The binder covers a largely helical surface on the carrier domain of chalcone synthase cfoA from Aspergillus candidus, where a patch of leucines and alanines is bordered by charged and polar side chains. It is a 94-residue minibinder that meets this surface with helices 3 and 4. All structures and binding outcomes here are predicted, not measured.

Target sequence: DLIEALVMAETVSACTIDAGPESESNTDWLRRHFDQPFSFLGLSSMAGVVLRDRLAGLTGLDDLPNTLVFDYSTPAAVSTYLHGRL

Starting binder, the first lead: PSPKERLIANIMAEIRAVAYSGDGEEEALRRAKRIFDKVLKIARENRGDSAFVDELAFNTFVSHHNMVARKGIDEKRAKELFAELIHGLMKIQQ

The two are predicted to dock like this:
């Protein structure tokens, strides 16, 4: 599912902005925990806003709620929401 | 590794080569664009295998983000190039 791939890749990016060269192992871990809350995955509130902004720009959905990652608190939930909108 | 796993590994290696090159921002973006065009070609040729296309896309996205961070590429320019890839992949899935 392309939407799942996009959401996961953007989540990995948002969670590993400070991680550096360890992103491959973090990627596998995040992939296995796709159904876990963003807070468990290490996503800060600020990073959540950035994630929403990036997804809006990349999908063309200008009206994504600013509370996206609070309303849909897991990468899986966000992916399901986006699938319904696209 | 299967031929499809090898294709993904090769794309990742190409992006990594850009990331660790001495290329300036302009050349890095030009090389990334060529790699993305190759990804789109591969995706079109394999559109019936959705699991493969999804895996190719995911690994390309992650590798691109790592390249951008490693080279310090301007975020606006990196996002514009990345959006072209996303829109191309979405068209293929339609």

## Variant 1

Q: Can you tell me if F58Q+F61I is predicted to weaken binding?

A: Yes, it is. The binder's Phe58 lies against target Ala5, Met8, Ala9, Thr27 and Arg31, and its Phe61 against target Leu2, Ala5, Leu6 and Ala9. The variant cannot be placed reliably, perhaps because it loses too much hydrophobic surface.

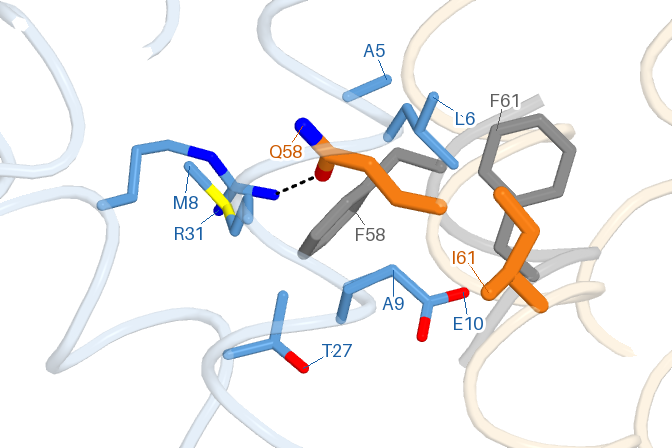
F58Q+F61I near target Ala5, Leu6, Met8 and Ala9, with old side chains gray, new ones orange and target residues blue. Only one of the repeated predictions is pictured each time, with dashes for its possible hydrogen bonds; the description keeps to bonds found in a majority of the models.

## Variant 2

Q: Does A57Y+K79R make a weaker predicted binder?

A: Yes, weaker. Binder Ala57 only grazes target Leu2, as binder Lys79 does target Gly57. The variant's position is uncertain, so its contacts cannot explain the loss.

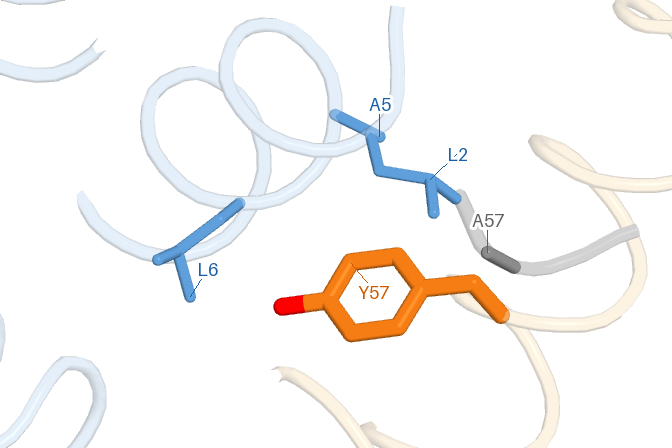
A57Y beside target Leu2, Ala5 and Leu6.

## Variant 3

Q: Does F82Y hurt predicted binding?

A: No, it helps, and this becomes the current lead. The helix 4 ring stays on target Leu58 but trades target Leu6 for Glu10, where a new hydrogen bond may explain the gain. Binder Ile86 also reaches target Leu58.

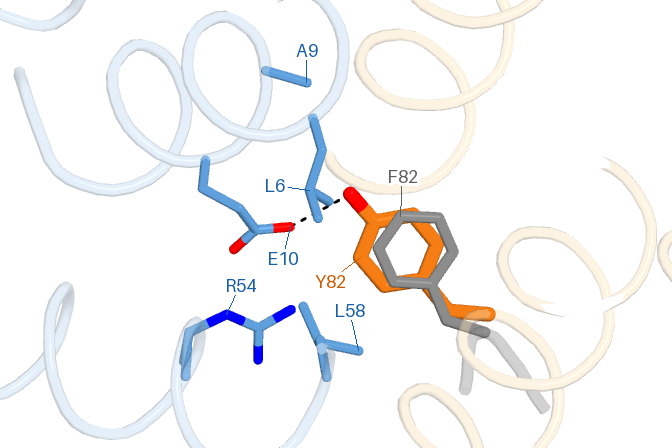
F82Y with target Leu6, Glu10 and Leu58.

## Variant 4

Q: Might D54S weaken modelled binding?

A: It is far stronger, in fact, and the edit is kept. On helix 3, aspartate hydrogen-bonds to the backbone of target Asp1 and Leu2, while serine keeps only the Asp1 contacts. Removing a negative charge beside that acidic residue probably outweighs the lost bond.

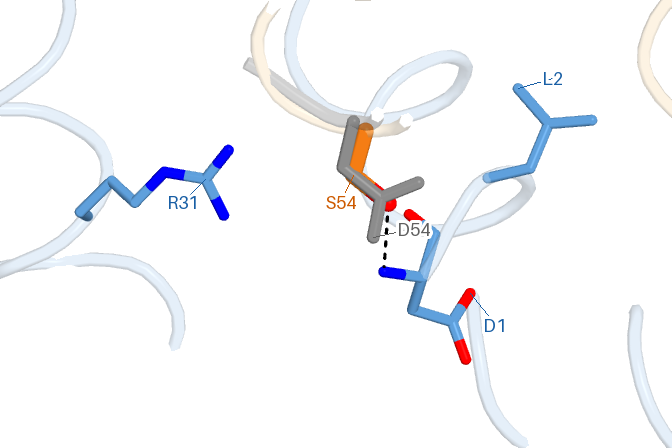
D54S beside target Asp1, Leu2 and Arg31.

## Variant 5

Q: Does F58L+Y82H make a weaker binder?

A: No, predicted binding is about the same, and the current lead stays. Binder Leu58 keeps most of phenylalanine's contacts. Binder His82 loses the bond to target Glu10, while binder Ala83 picks up target Leu58.

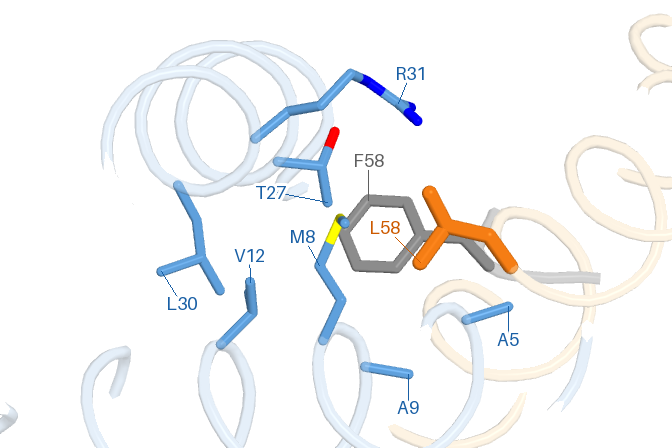
F58L with target Ala5, Met8, Ala9 and Thr27.

## Variant 6

Q: Does H65N hurt computed binding?

A: No, it helps, and the edit carries forward. Histidine on helix 3 hydrogen-bonds to target Glu10, whereas asparagine bonds to target Glu10, Ser13 and Arg54. Its amide both donates and accepts, which seems to suit this mixed polar patch.

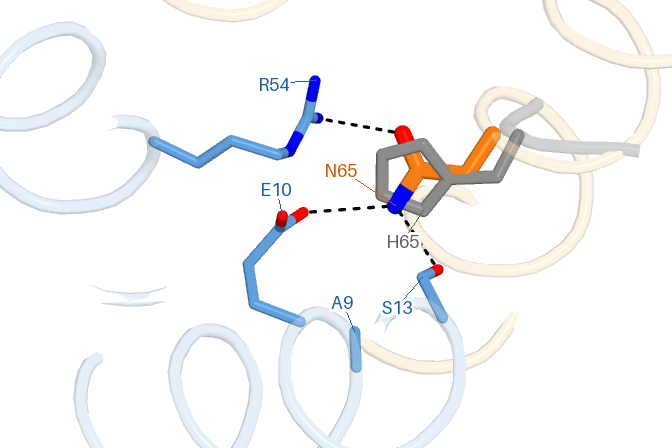
H65N among target Glu10, Ser13 and Arg54.

## Variant 7

Q: Can you say whether E55D+A57Y weakens predicted binding?

A: Yes, greatly, so both edits are dropped. Binder Glu55 forms a salt bridge with target Arg31, and binder Ala57 sits by target Leu2. A shorter acid may miss its partner, or tyrosine may crowd the interface, but the variant has no dependable placement to settle this.

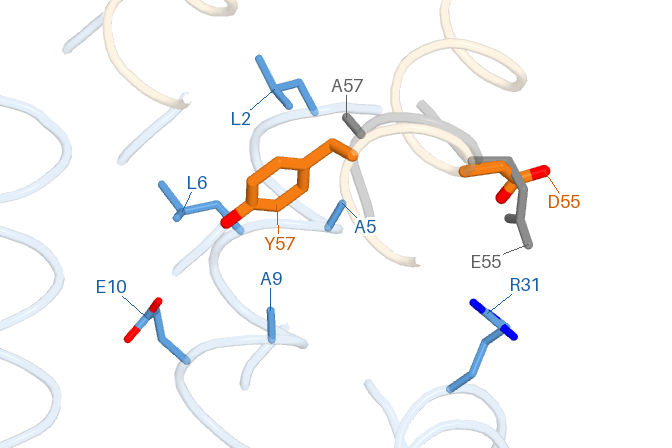
E55D+A57Y near target Leu2, Ala5 and Arg31.

## Variant 8

Q: Does F58L+N59Q make a weaker modelled binder?

A: No, a stronger one, which becomes the current lead. On helix 3, Leu58 holds target Ala5, Met8, Ala9 and Thr27 but gives up Val12 and Arg31. Binder Gln59 just reaches target Thr27, where asparagine has no lasting contact. Neither edit can be credited alone.

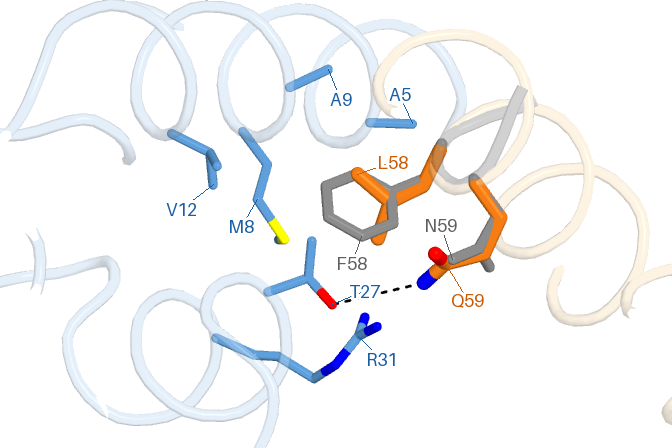
F58L+N59Q with target Met8, Ala9 and Thr27.

## Variant 9

Q: Does N65E hurt predicted binding?

A: Yes, it hurts, so asparagine stays. Glutamate replaces the hydrogen-bond network with a salt bridge to target Arg54, but lies close to target Glu10. Repulsion between the acids is a likely cost.

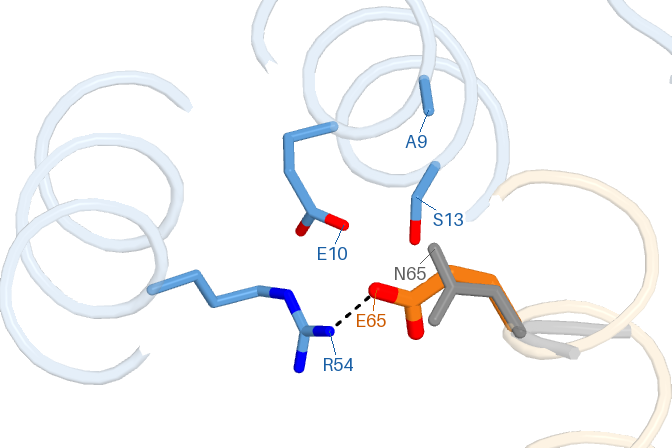
N65E among target Glu10, Ser13 and Arg54.

## Variant 10

Q: Would Q59I be expected to weaken binding?

A: Yes, it would, and glutamine is retained. Isoleucine loses the light contact with target Thr27, suggesting that a longer, polar side chain suits this spot.

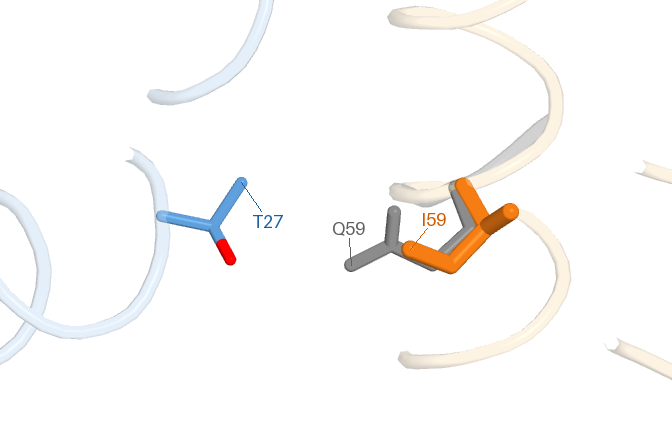
Q59I beside target Thr27.

## Variant 11

Q: Does K79L+I86F make a weaker predicted binder?

A: No, a stronger one, and both helix 4 edits are kept. Where lysine makes only glancing contact, Leu79 rests on target Arg54, Gly57 and Leu58. Binder Phe86 keeps target Leu6 and exchanges target Leu58 for Leu2, Thr59 and Leu86.

Binder His87 gains a hydrogen bond to the target Leu58 backbone, and binder Met90 reaches target Ile3, though binder Phe61 leaves target Leu2. Broader packing plausibly explains the pair's gain.

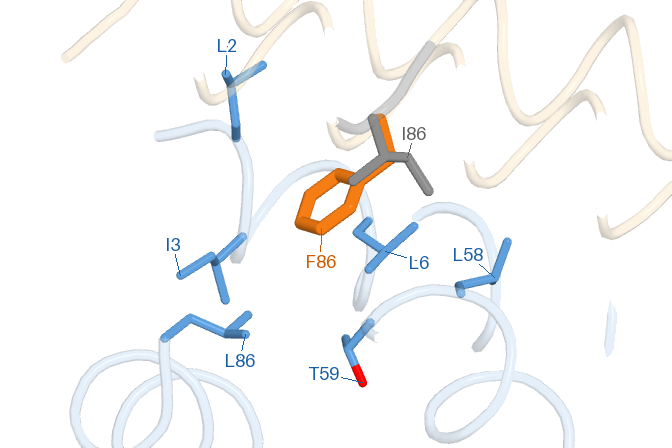
I86F with target Leu2, Leu6, Thr59 and Leu86.

## Variant 12

Q: Does V62Y hurt binding?

A: No, the prediction is essentially unchanged, so valine stays. This helix 3 residue sits on target Ala9. Tyrosine instead meets target Val12, Asn26 and Thr27 and hydrogen-bonds to Asn26, apparently an even trade.

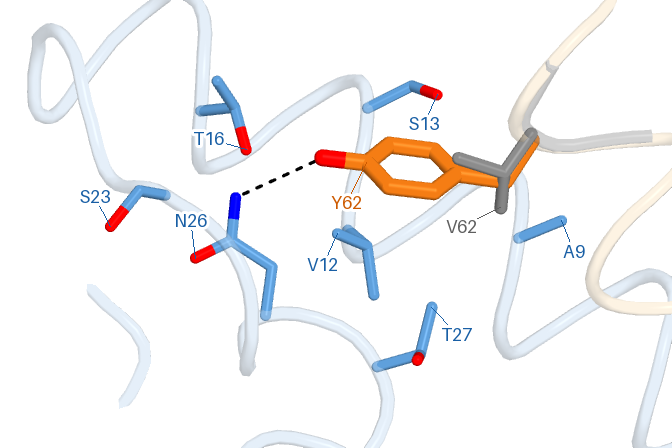
V62Y near target Ala9, Val12, Asn26 and Thr27.

## Variant 13

Q: Might Q93Y weaken modelled binding?

A: No, it is about equivalent, and the edit is not kept. At the end of helix 4, either side chain rests on target Leu2. Binder Leu79 and Phe86 each lose a little packing.

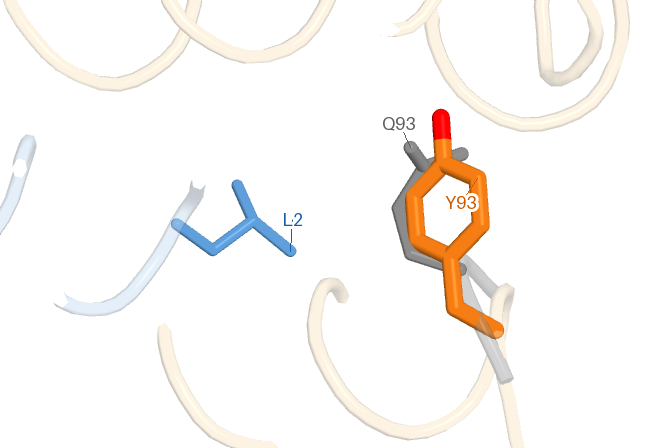
Q93Y beside target Leu2.

## Variant 14

Q: Does Y82L make a weaker binder?

A: No, computed binding is much the same, and the current lead stands. Leucine retains target Leu58 but loses target Leu6 and Glu10. Tyrosine's hydrogen bond now looks dispensable, perhaps because binder Asn65 and Phe86 engage those same residues.

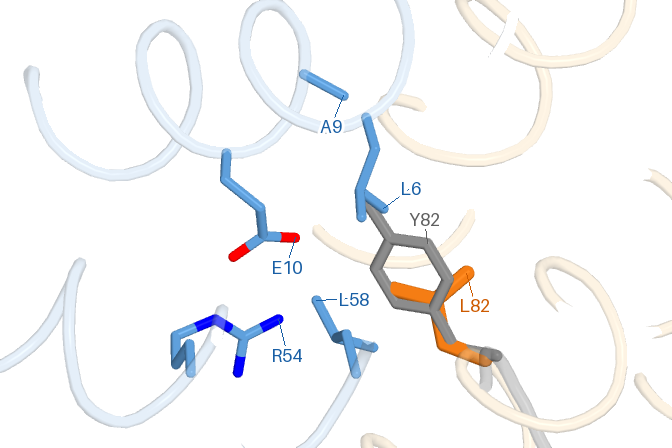
Y82L with target Leu6, Glu10 and Leu58.

## Variant 15

Q: Does V53M hurt predicted binding?

A: No, it is essentially unchanged, and valine remains. Both side chains merely brush target Leu2 from helix 3, so the extra length finds no new partner.

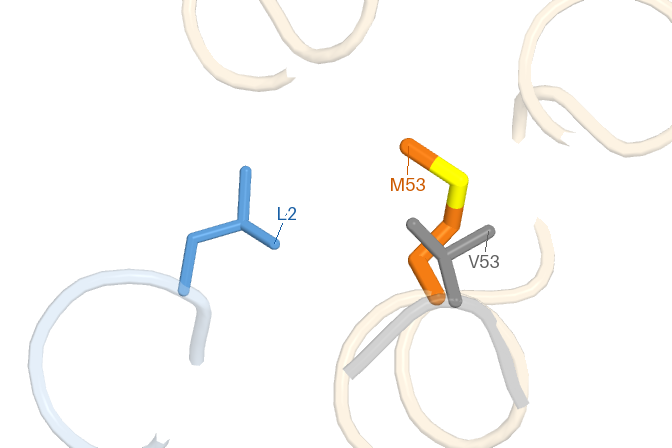
V53M beside target Leu2.

## Variant 16

Q: Can you tell me if F86W weakens binding?

A: It is predicted to be about equivalent, so phenylalanine stays. Tryptophan keeps target Leu6, Thr59 and Leu86 but loses Leu2. The site appears to accept a larger ring without rewarding it.

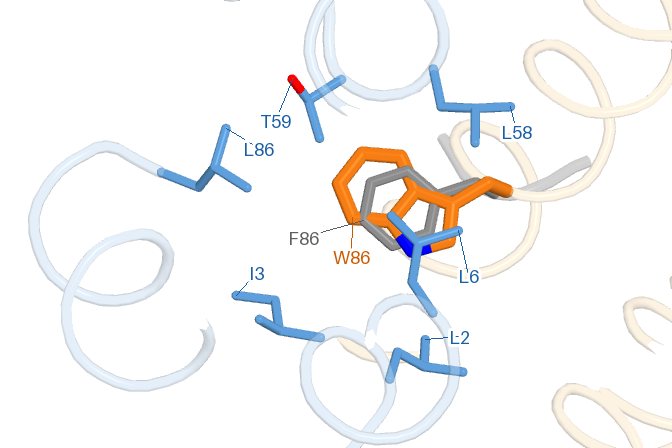
F86W with target Leu2, Leu6, Thr59 and Leu86.

## Variant 17

Q: Does H87N+Q93T make a weaker binder?

A: No, modelled binding is about level, and neither edit is kept. Binder Asn87 loses histidine's bonds to the backbone of target Leu58 and Thr59, while binder Thr93 still meets target Leu2. Nearby packing also thins, and the contacts do not explain why this costs so little.

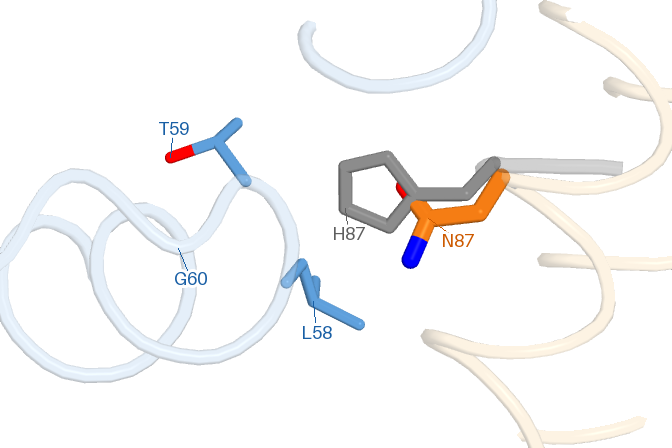
H87N near target Leu58, Thr59 and Gly60.

## Variant 18

Q: Does A83M hurt computed binding?

A: No, it is essentially unchanged, so alanine remains. Both side chains lean on target Leu58 from helix 4, and methionine reaches nothing further.

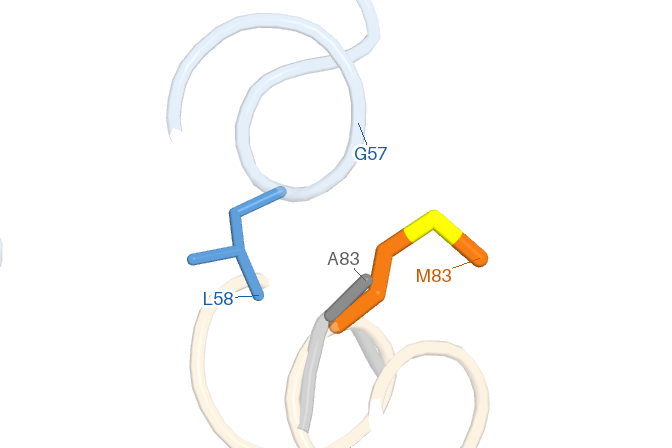
A83M beside target Gly57 and Leu58.

## What the target wants

The best design overall is variant 11, with D54S+F58L+N59Q+H65N+K79L+F82Y+I86F. It is predicted to bind far better than the start, and its interface is modelled with confidence.

Final sequence: PSPKERLIANIMAEIRAVAYSGDGEEEALRRAKRIFDKVLKIARENRGDSAFVSELALQTFVSHNNMVARKGIDEKRALELYAELFHGLMKIQQ

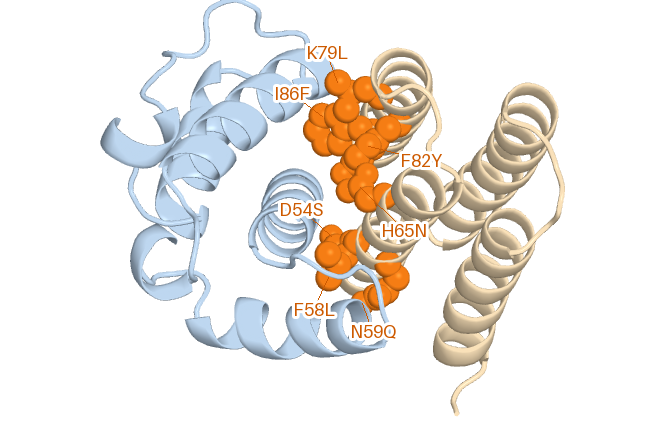
The final complex, with the target pale blue, the binder pale orange and side chains that differ from the start as orange spheres.

The predictions favor a hydrophobic center. Binder Leu58, Phe61 and Val62 cover the target helix around Ala9, while binder Leu79, Tyr82 and Phe86 cover the patch around target Leu6 and Leu58. In the final binder, leucine serves about as well at 82, as does tryptophan at 86.

Around that center, they favor neutral polar side chains: binder Ser54 beside target Asp1, binder Asn65 among target Glu10, Ser13 and Arg54, and binder Gln59, which hydrogen-bonds to target Thr27 in the final model. Binder Glu55 and Glu75 form salt bridges with target Arg31 and Arg54, respectively, though neither is tested alone.

The predictions disfavor acids at binder positions 54 and 65, isoleucine at 59 and the F58Q+F61I pair. Tyrosine at 57 is suspect, although it only appears alongside other edits. Extra bulk at 53, 62, 83 or 93 brings no predicted gain.